Engineer: The target is a TetR family transcriptional regulator: MKALIDEQLNEALQRVRSPEHGSTARDLVDTVAEGTPEAIMAWLRRTSDNWPAIRPIIRIGRDASVVDPDLPDLVERWLEEAISDIEDGLTAAGRLAPHQRHFRGVLAMSQLDYVAQHWDHADWKLDREQMLEELGASWVRLLT

The starting binder is a nanobody, numbered sequentially along its chain: EVQLVESGGGLVQAGGSLRLSCVASGINVEDALLAWYRQPPGNERDWVATIFLDLLAYADSVKGRFTVSRDNAKNTLYLQMNSLEPEDTATYYCWDNKYNIWGQGTLVTVSS

Co-folded model of the target and the binder:
């Protein structure tokens, strides 16, 4: 009994463990600086795996801002960090005119945020991989 | 290098309590969006709780029983698990959003 349970647990761990352990994982700055469709798709796919962890905290933060306007808008700060990361990646690559970079980050994150927040309950008539392909194509167009 | 190291798992009786730790290096837990996940045997990884600044979120299955917290001085994330049930048996992982980094996991077994 114990040995069988332990074996099943070890097999489950092997199936779900990511090979990107430690500092080898690519952040948003590096992804945008590389700017290839493959890098952007890989980043979006990894991020979407964790939307269940992100979506609830974003909803709570937005509700709190509405109820108490004296509270800092922590969600806006979090989104501004991601927008700044995109801008930094574009700057490092010398891509786009300097005055466009921040707003391209705004557009990219607005798409990601809306899709991530609604994916768990929307019926948009496509599967997850199709959705990621559409989102990725939009990001490639916005950021390259 | 960003690393997350979980500890504190073990065998516990139903109704018992356990506190898991996740020590971070290469990131500051104070500023990070961090989460706990768990993977029951033979099942997919499930979200448990998220902490970001002053915001906390919990999965419905653990609300009222589990508490996520952090200690900025020790750069450590915690998961306090109370009123444990056999269905809580899983490997527990901490996760960092910015770098998409996972710890190695710590096994929790809840016996009836």

Where does it sit?

Analyst: On a mostly helical surface. The nanobody's CDR2 covers the target's Ile57, Leu74 and Trp78, while its framework meets the target's Asn50, Ala53 and Pro56. Every structure and outcome here is a model's prediction, not a laboratory measurement.

Engineer: Take isoleucine 101 to tryptophan, in CDR3. The isoleucine only grazes the target's Ser23 and Ala25.

Analyst: Predicted affinity holds level. The pose shifts and the ring reaches the target's His21 and Gly22, apparently without benefit.

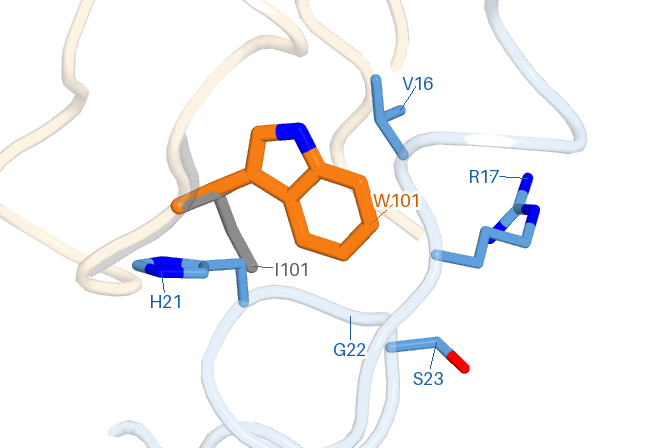
Isoleucine 101 to tryptophan, old side chain gray and new orange, with the target's His21, Gly22 and Ser23 in blue. In every panel, a dashed line is a polar contact in that particular model; the text counts only contacts that most of the models share.

Engineer: And that same isoleucine 101 to arginine?

Analyst: Computed binding again stays put, although arginine hydrogen-bonds to the target's Ser23 backbone. Contacts along this loop may be worth little.

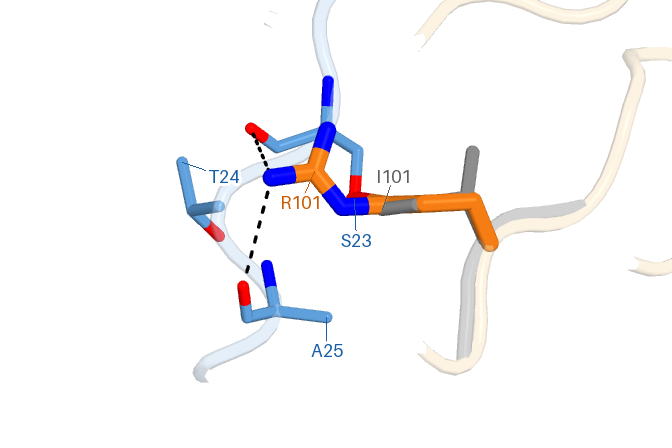
Isoleucine 101 to arginine, with the target's Ser23, Thr24 and Ala25.

Engineer: What about leucine 53 to methionine, in CDR2? The leucine rests against the target's Leu74.

Analyst: Predicted affinity increases, making this mutant the current lead. Methionine keeps that contact, and its flexibility may let the interface settle. In the shifted pose, the binder's Phe52 also reaches Leu74, its Asn97 hydrogen-bonds to the target's Trp78, and its Lys98 forms a salt bridge with the target's Glu81.

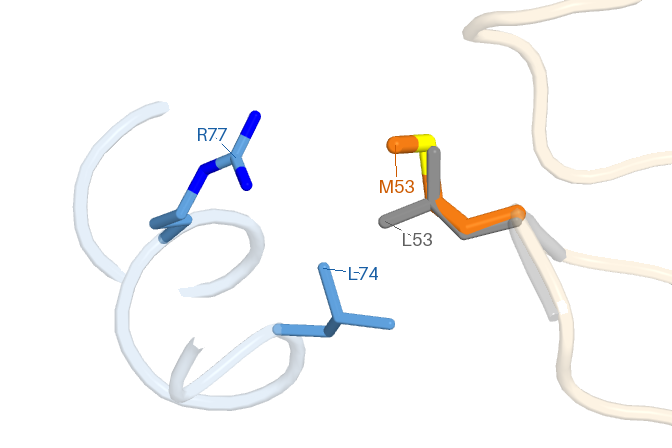
Leucine 53 to methionine, with the target's Leu74 and Arg77.

Engineer: In CDR1, Leu33 touches the target's Trp78. What does leucine 33 to phenylalanine do?

Analyst: Computed binding is essentially unchanged. The ring adds the target's Ile54 and Ile57, but the binder's Asn97 loses its hydrogen bond, so the effects may cancel.

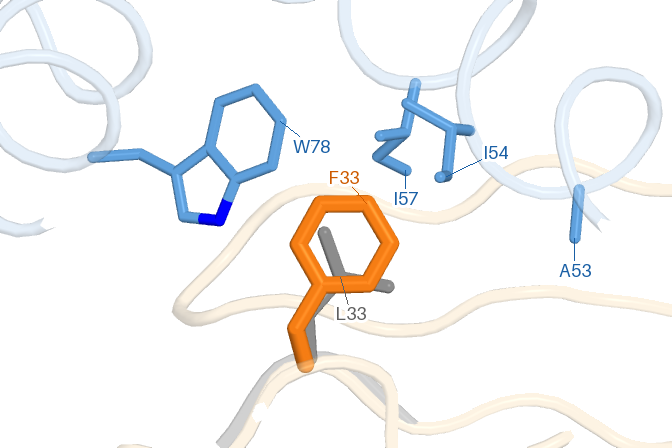
Leucine 33 to phenylalanine, with the target's Ile54, Ile57 and Trp78.

Engineer: How about asparagine 97 to threonine, at the CDR3 residue that hydrogen-bonds to the target's Trp78?

Analyst: Predicted affinity decreases sharply, and no reliable pose emerges. Threonine's shorter, branched side chain may fit poorly here.

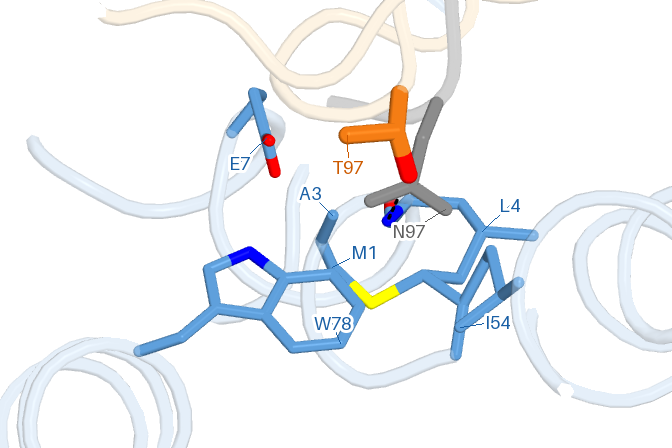
Asparagine 97 to threonine, with the target's Ile54 and Trp78.

Engineer: Nearby, tyrosine 99 to glutamine? The ring lies against the target's Ala25 and Arg26.

Analyst: Computed binding goes down. Glutamine hydrogen-bonds to the target's Thr24, but the pose shifts and the binder's Phe52 leaves the target's Leu74. The new bond probably cannot replace the ring's broad contact.

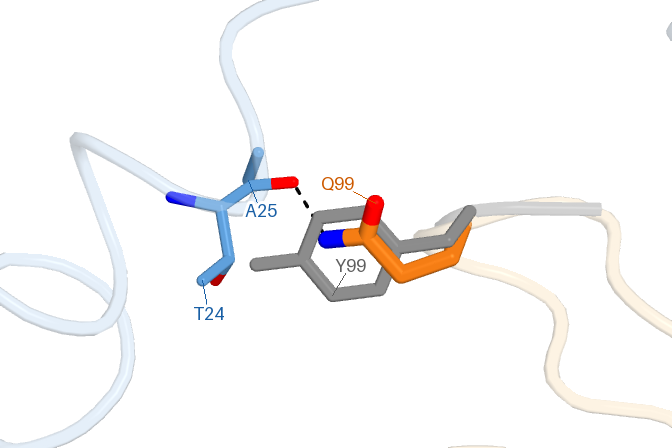
Tyrosine 99 to glutamine, with the target's Thr24 and Ala25.

Engineer: Suppose we combine methionine 53 to leucine, leucine 56 to isoleucine and asparagine 97 to glutamine. The old residues respectively touch the target's Leu74, brush its Ile57 and Ile60, and hydrogen-bond to its Trp78.

Analyst: This is expected to be a weaker binder. Those contacts survive, and glutamine adds the target's Ile54, so they don't explain the drop. Undoing the helpful methionine may contribute, but the changes can't be separated.

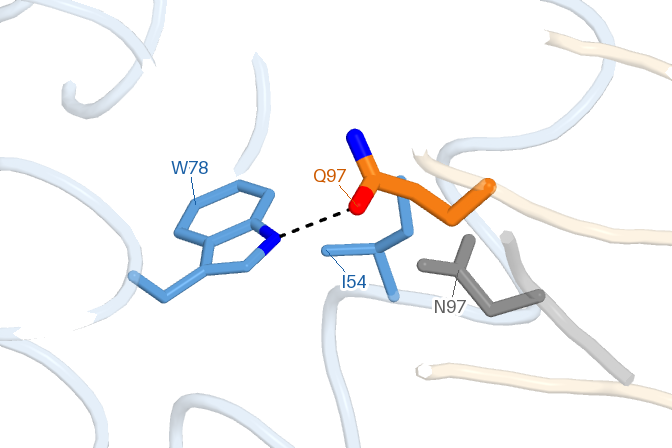
Asparagine 97 to glutamine, with the target's Ile54 and Trp78.

Engineer: Then asparagine 97 to valine, at that same partner of the target's Trp78?

Analyst: Computed binding goes down steeply, with no dependable pose. Valine cannot hydrogen-bond through its side chain, and it branches close to the backbone like threonine, a shape this position seems to resist.

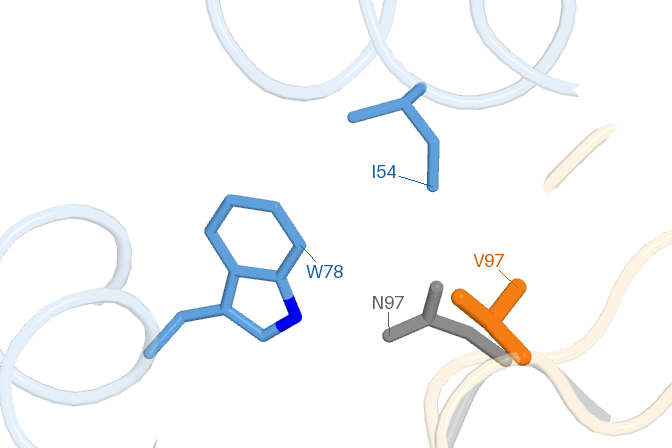
Asparagine 97 to valine, with the target's Ile54 and Trp78.

Engineer: Consider phenylalanine 52 to alanine, methionine 53 to serine and isoleucine 101 to leucine. Phe52 touches the target's Leu74 and Trp78, Met53 its Leu74, and Ile101 nothing consistently.

Analyst: The combination is expected to reduce affinity. Alanine retains only Trp78, serine scarcely reaches Leu74, and leucine stays free. The binder's Leu33 and Asn97 also lose the target's Trp78. Lost hydrophobic bulk is a plausible cause, though no change is isolated.

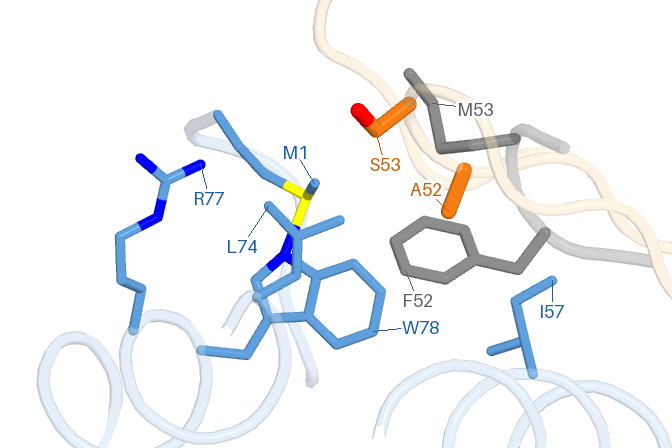
Phenylalanine 52 to alanine and methionine 53 to serine, with the target's Leu74, Arg77 and Trp78.

Engineer: Back beside the target's Trp78, what about leucine 33 to tyrosine?

Analyst: Predicted affinity decreases greatly. The nanobody adopts a different pose, with tyrosine touching the target's Gln8 and Ile57 and hydrogen-bonding to its Ala53 backbone. Since phenylalanine is tolerated, the hydroxyl probably disrupts the original fit.

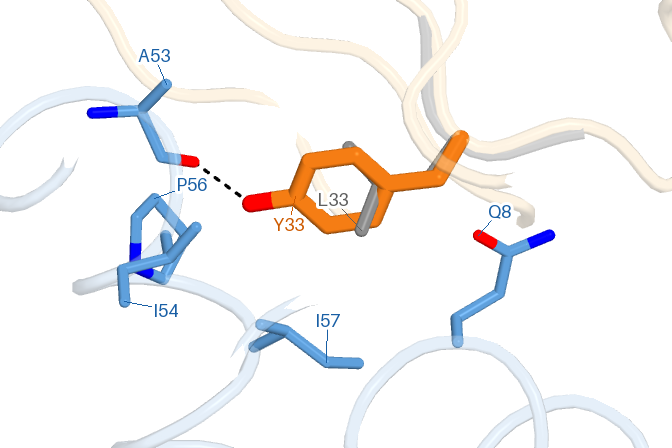
Leucine 33 to tyrosine, with the target's Gln8, Ala53 and Ile57.

Engineer: And isoleucine 101 to lysine, where the current lead makes no lasting contact?

Analyst: Computed binding hardly moves. Lysine finds no stable partner either, suggesting a permissive position.

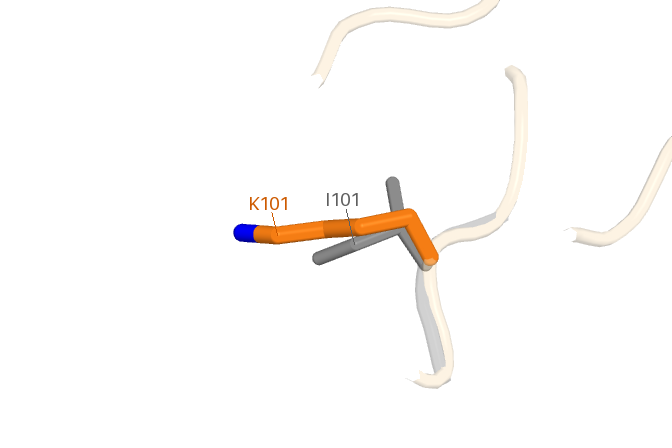
Isoleucine 101 to lysine, with no target residue near enough to draw.

Engineer: What if the change against the target's Trp78 is leucine 33 to glutamine?

Analyst: That mutant is expected to be a far weaker binder, and its pose is uncertain. Together with tyrosine, it suggests this hydrophobic patch tolerates polar groups badly.

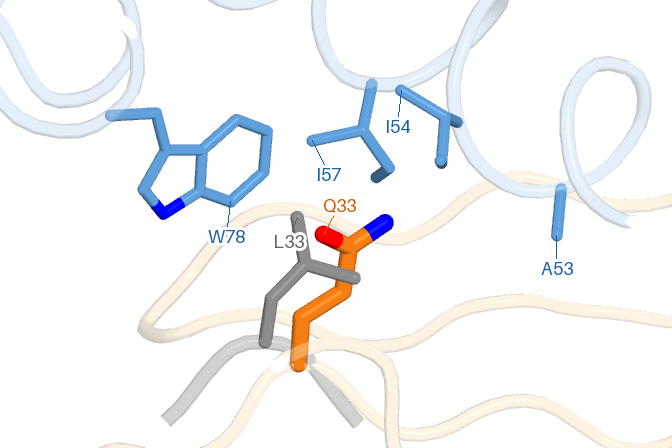
Leucine 33 to glutamine, with the target's Ile54, Ile57 and Trp78.

Engineer: In CDR3, Trp95 sits against the target's Asn50 and Ile54. How does tryptophan 95 to tyrosine fare?

Analyst: Computed binding goes down a long way. Tyrosine hydrogen-bonds to Asn50 but loses Ile54 as the pose shifts. The larger indole ring is probably needed to span both.

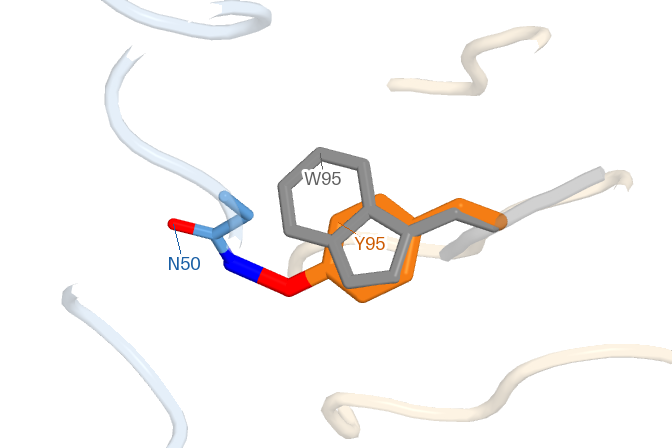
Tryptophan 95 to tyrosine, with the target's Asn50.

Engineer: And phenylalanine 52 to tyrosine, at the ring touching the target's Leu74 and Trp78?

Analyst: This is expected to enhance affinity, and it joins Met53 in the current lead. The ring keeps both contacts. In the shifted pose, the binder's Tyr99 reaches the target's Asp27 and its Ile101 the target's Ala25, while its Asn97 loses the hydrogen bond. These contacts don't clearly explain the gain.

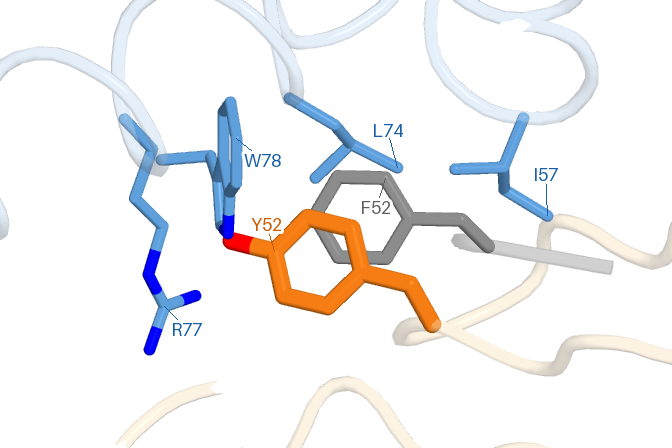
Phenylalanine 52 to tyrosine, with the target's Leu74, Arg77 and Trp78.

Engineer: What about leucine 56 to isoleucine alone? The leucine just skims the target's Ile57 and Ile60.

Analyst: Predicted affinity stays about the same, so the current lead stands. Isoleucine is equally peripheral. The binder's Asn97 regains its bond to the target's Trp78, which suggests that bond alone decides little.

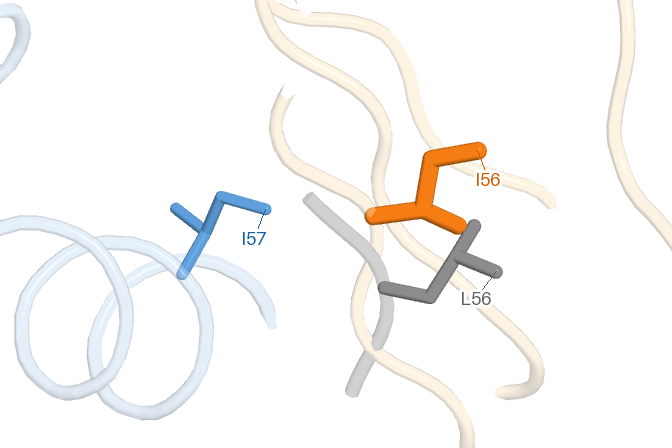
Leucine 56 to isoleucine, with the target's Ile57.

Engineer: Take leucine 33 to glutamate, threonine 50 to lysine and alanine 57 to phenylalanine together. Leu33 touches the target's Trp78. Thr50 hydrogen-bonds to the target's Ala53 backbone and touches its Ile57, while Ala57 meets its Pro56 and Ile57.

Analyst: Computed binding goes down drastically. The nanobody docks differently, with glutamate and lysine engaging the target's Arg17, and phenylalanine its Asn10 and Leu13. The original site probably cannot accommodate this much charge and bulk, though individual effects are unknown.

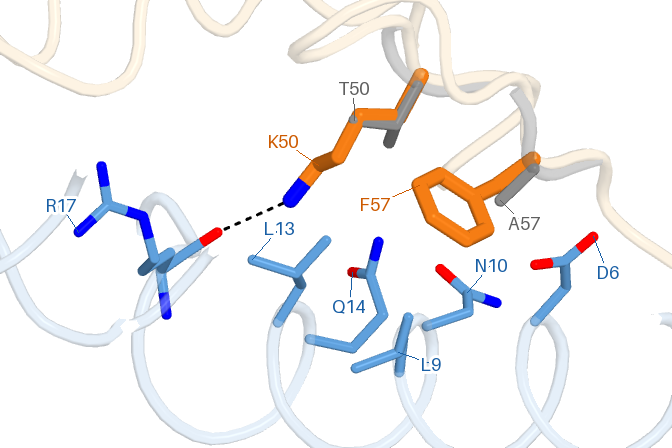
Alanine 57 to phenylalanine and threonine 50 to lysine, with the target's Asn10, Leu13 and Arg17.

Engineer: How about threonine 50 to asparagine, tyrosine 52 to histidine and leucine 56 to isoleucine? The old residues respectively contact the target's Ala53 and Ile57, cover its Leu74 and Trp78, and graze its Ile57 and Ile60.

Analyst: Predicted affinity decreases severely, leaving no trustworthy pose. Isoleucine is neutral alone, so suspicion falls on asparagine, histidine or both, which bring more polarity to a hydrophobic surface.

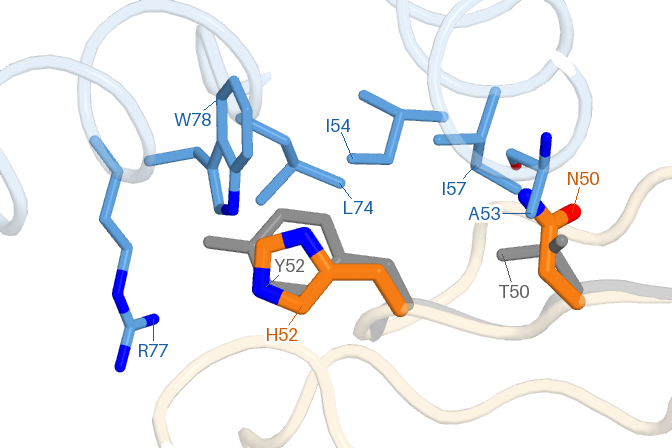
Tyrosine 52 to histidine and threonine 50 to asparagine, with the target's Ala53, Ile57, Leu74 and Trp78.

Engineer: And glutamate 30 to lysine, leucine 56 to isoleucine and lysine 98 to arginine? Glu30 has no regular partner, Leu56 skims the target's Ile57 and Ile60, and Lys98 now forms a salt bridge with the target's Asp85.

Analyst: Computed binding goes up, and all three changes enter the current lead. Lys30 stays free and Ile56 peripheral. Arginine keeps the salt bridge, lies against the target's Glu81 and Arg26 despite the latter's like charge, and makes a backbone hydrogen bond with its Asp27. The binder's Tyr52 also hydrogen-bonds to Glu81. Arginine's broad charged group plausibly helps, but nothing isolates it.

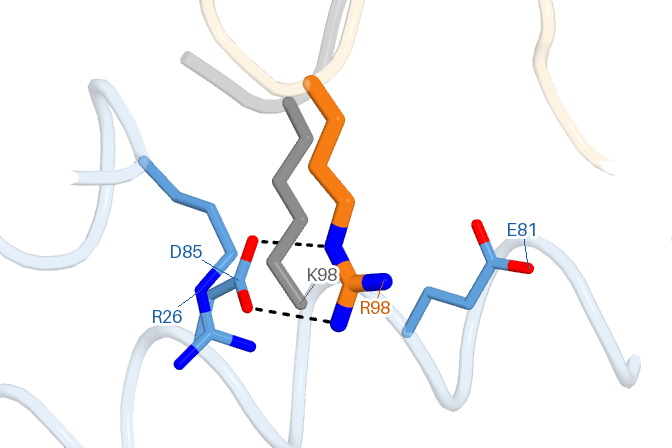
Lysine 98 to arginine, with the target's Arg26, Glu81 and Asp85.

Engineer: Which design is best overall?

Analyst: That mutant, carrying Lys30, Tyr52, Met53, Ile56 and Arg98. Its interface is confidently modelled, and it is expected to be a much stronger binder than the start: EVQLVESGGGLVQAGGSLRLSCVASGINVKDALLAWYRQPPGNERDWVATIYMDLIAYADSVKGRFTVSRDNAKNTLYLQMNSLEPEDTATYYCWDNRYNIWGQGTLVTVSS

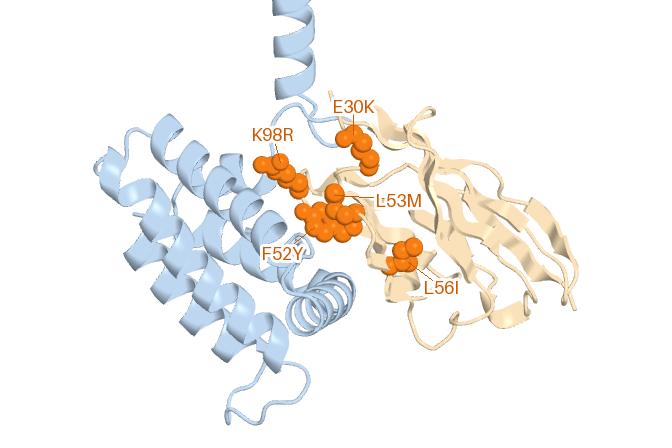
The final complex, with the target pale blue, the binder pale orange and the changed side chains as orange spheres.

Engineer: So what does this target want?

Analyst: The predictions favor hydrophobic cover over the target's Ile54, Ile57, Leu74 and Trp78. On the binder, that means leucine or phenylalanine at 33, tyrosine at 52, methionine at 53 and tryptophan at 95. They also favor keeping Asn97 and Tyr99, with Arg98 plausibly suiting the target's acidic Glu81 and Asp85. The binder's small Thr50 and Ala57 look worth retaining, though they change only in combinations, while position 101 is forgiving. They disfavor polar groups at 33, threonine or valine at 97, and trading broad ring contacts for a hydrogen bond.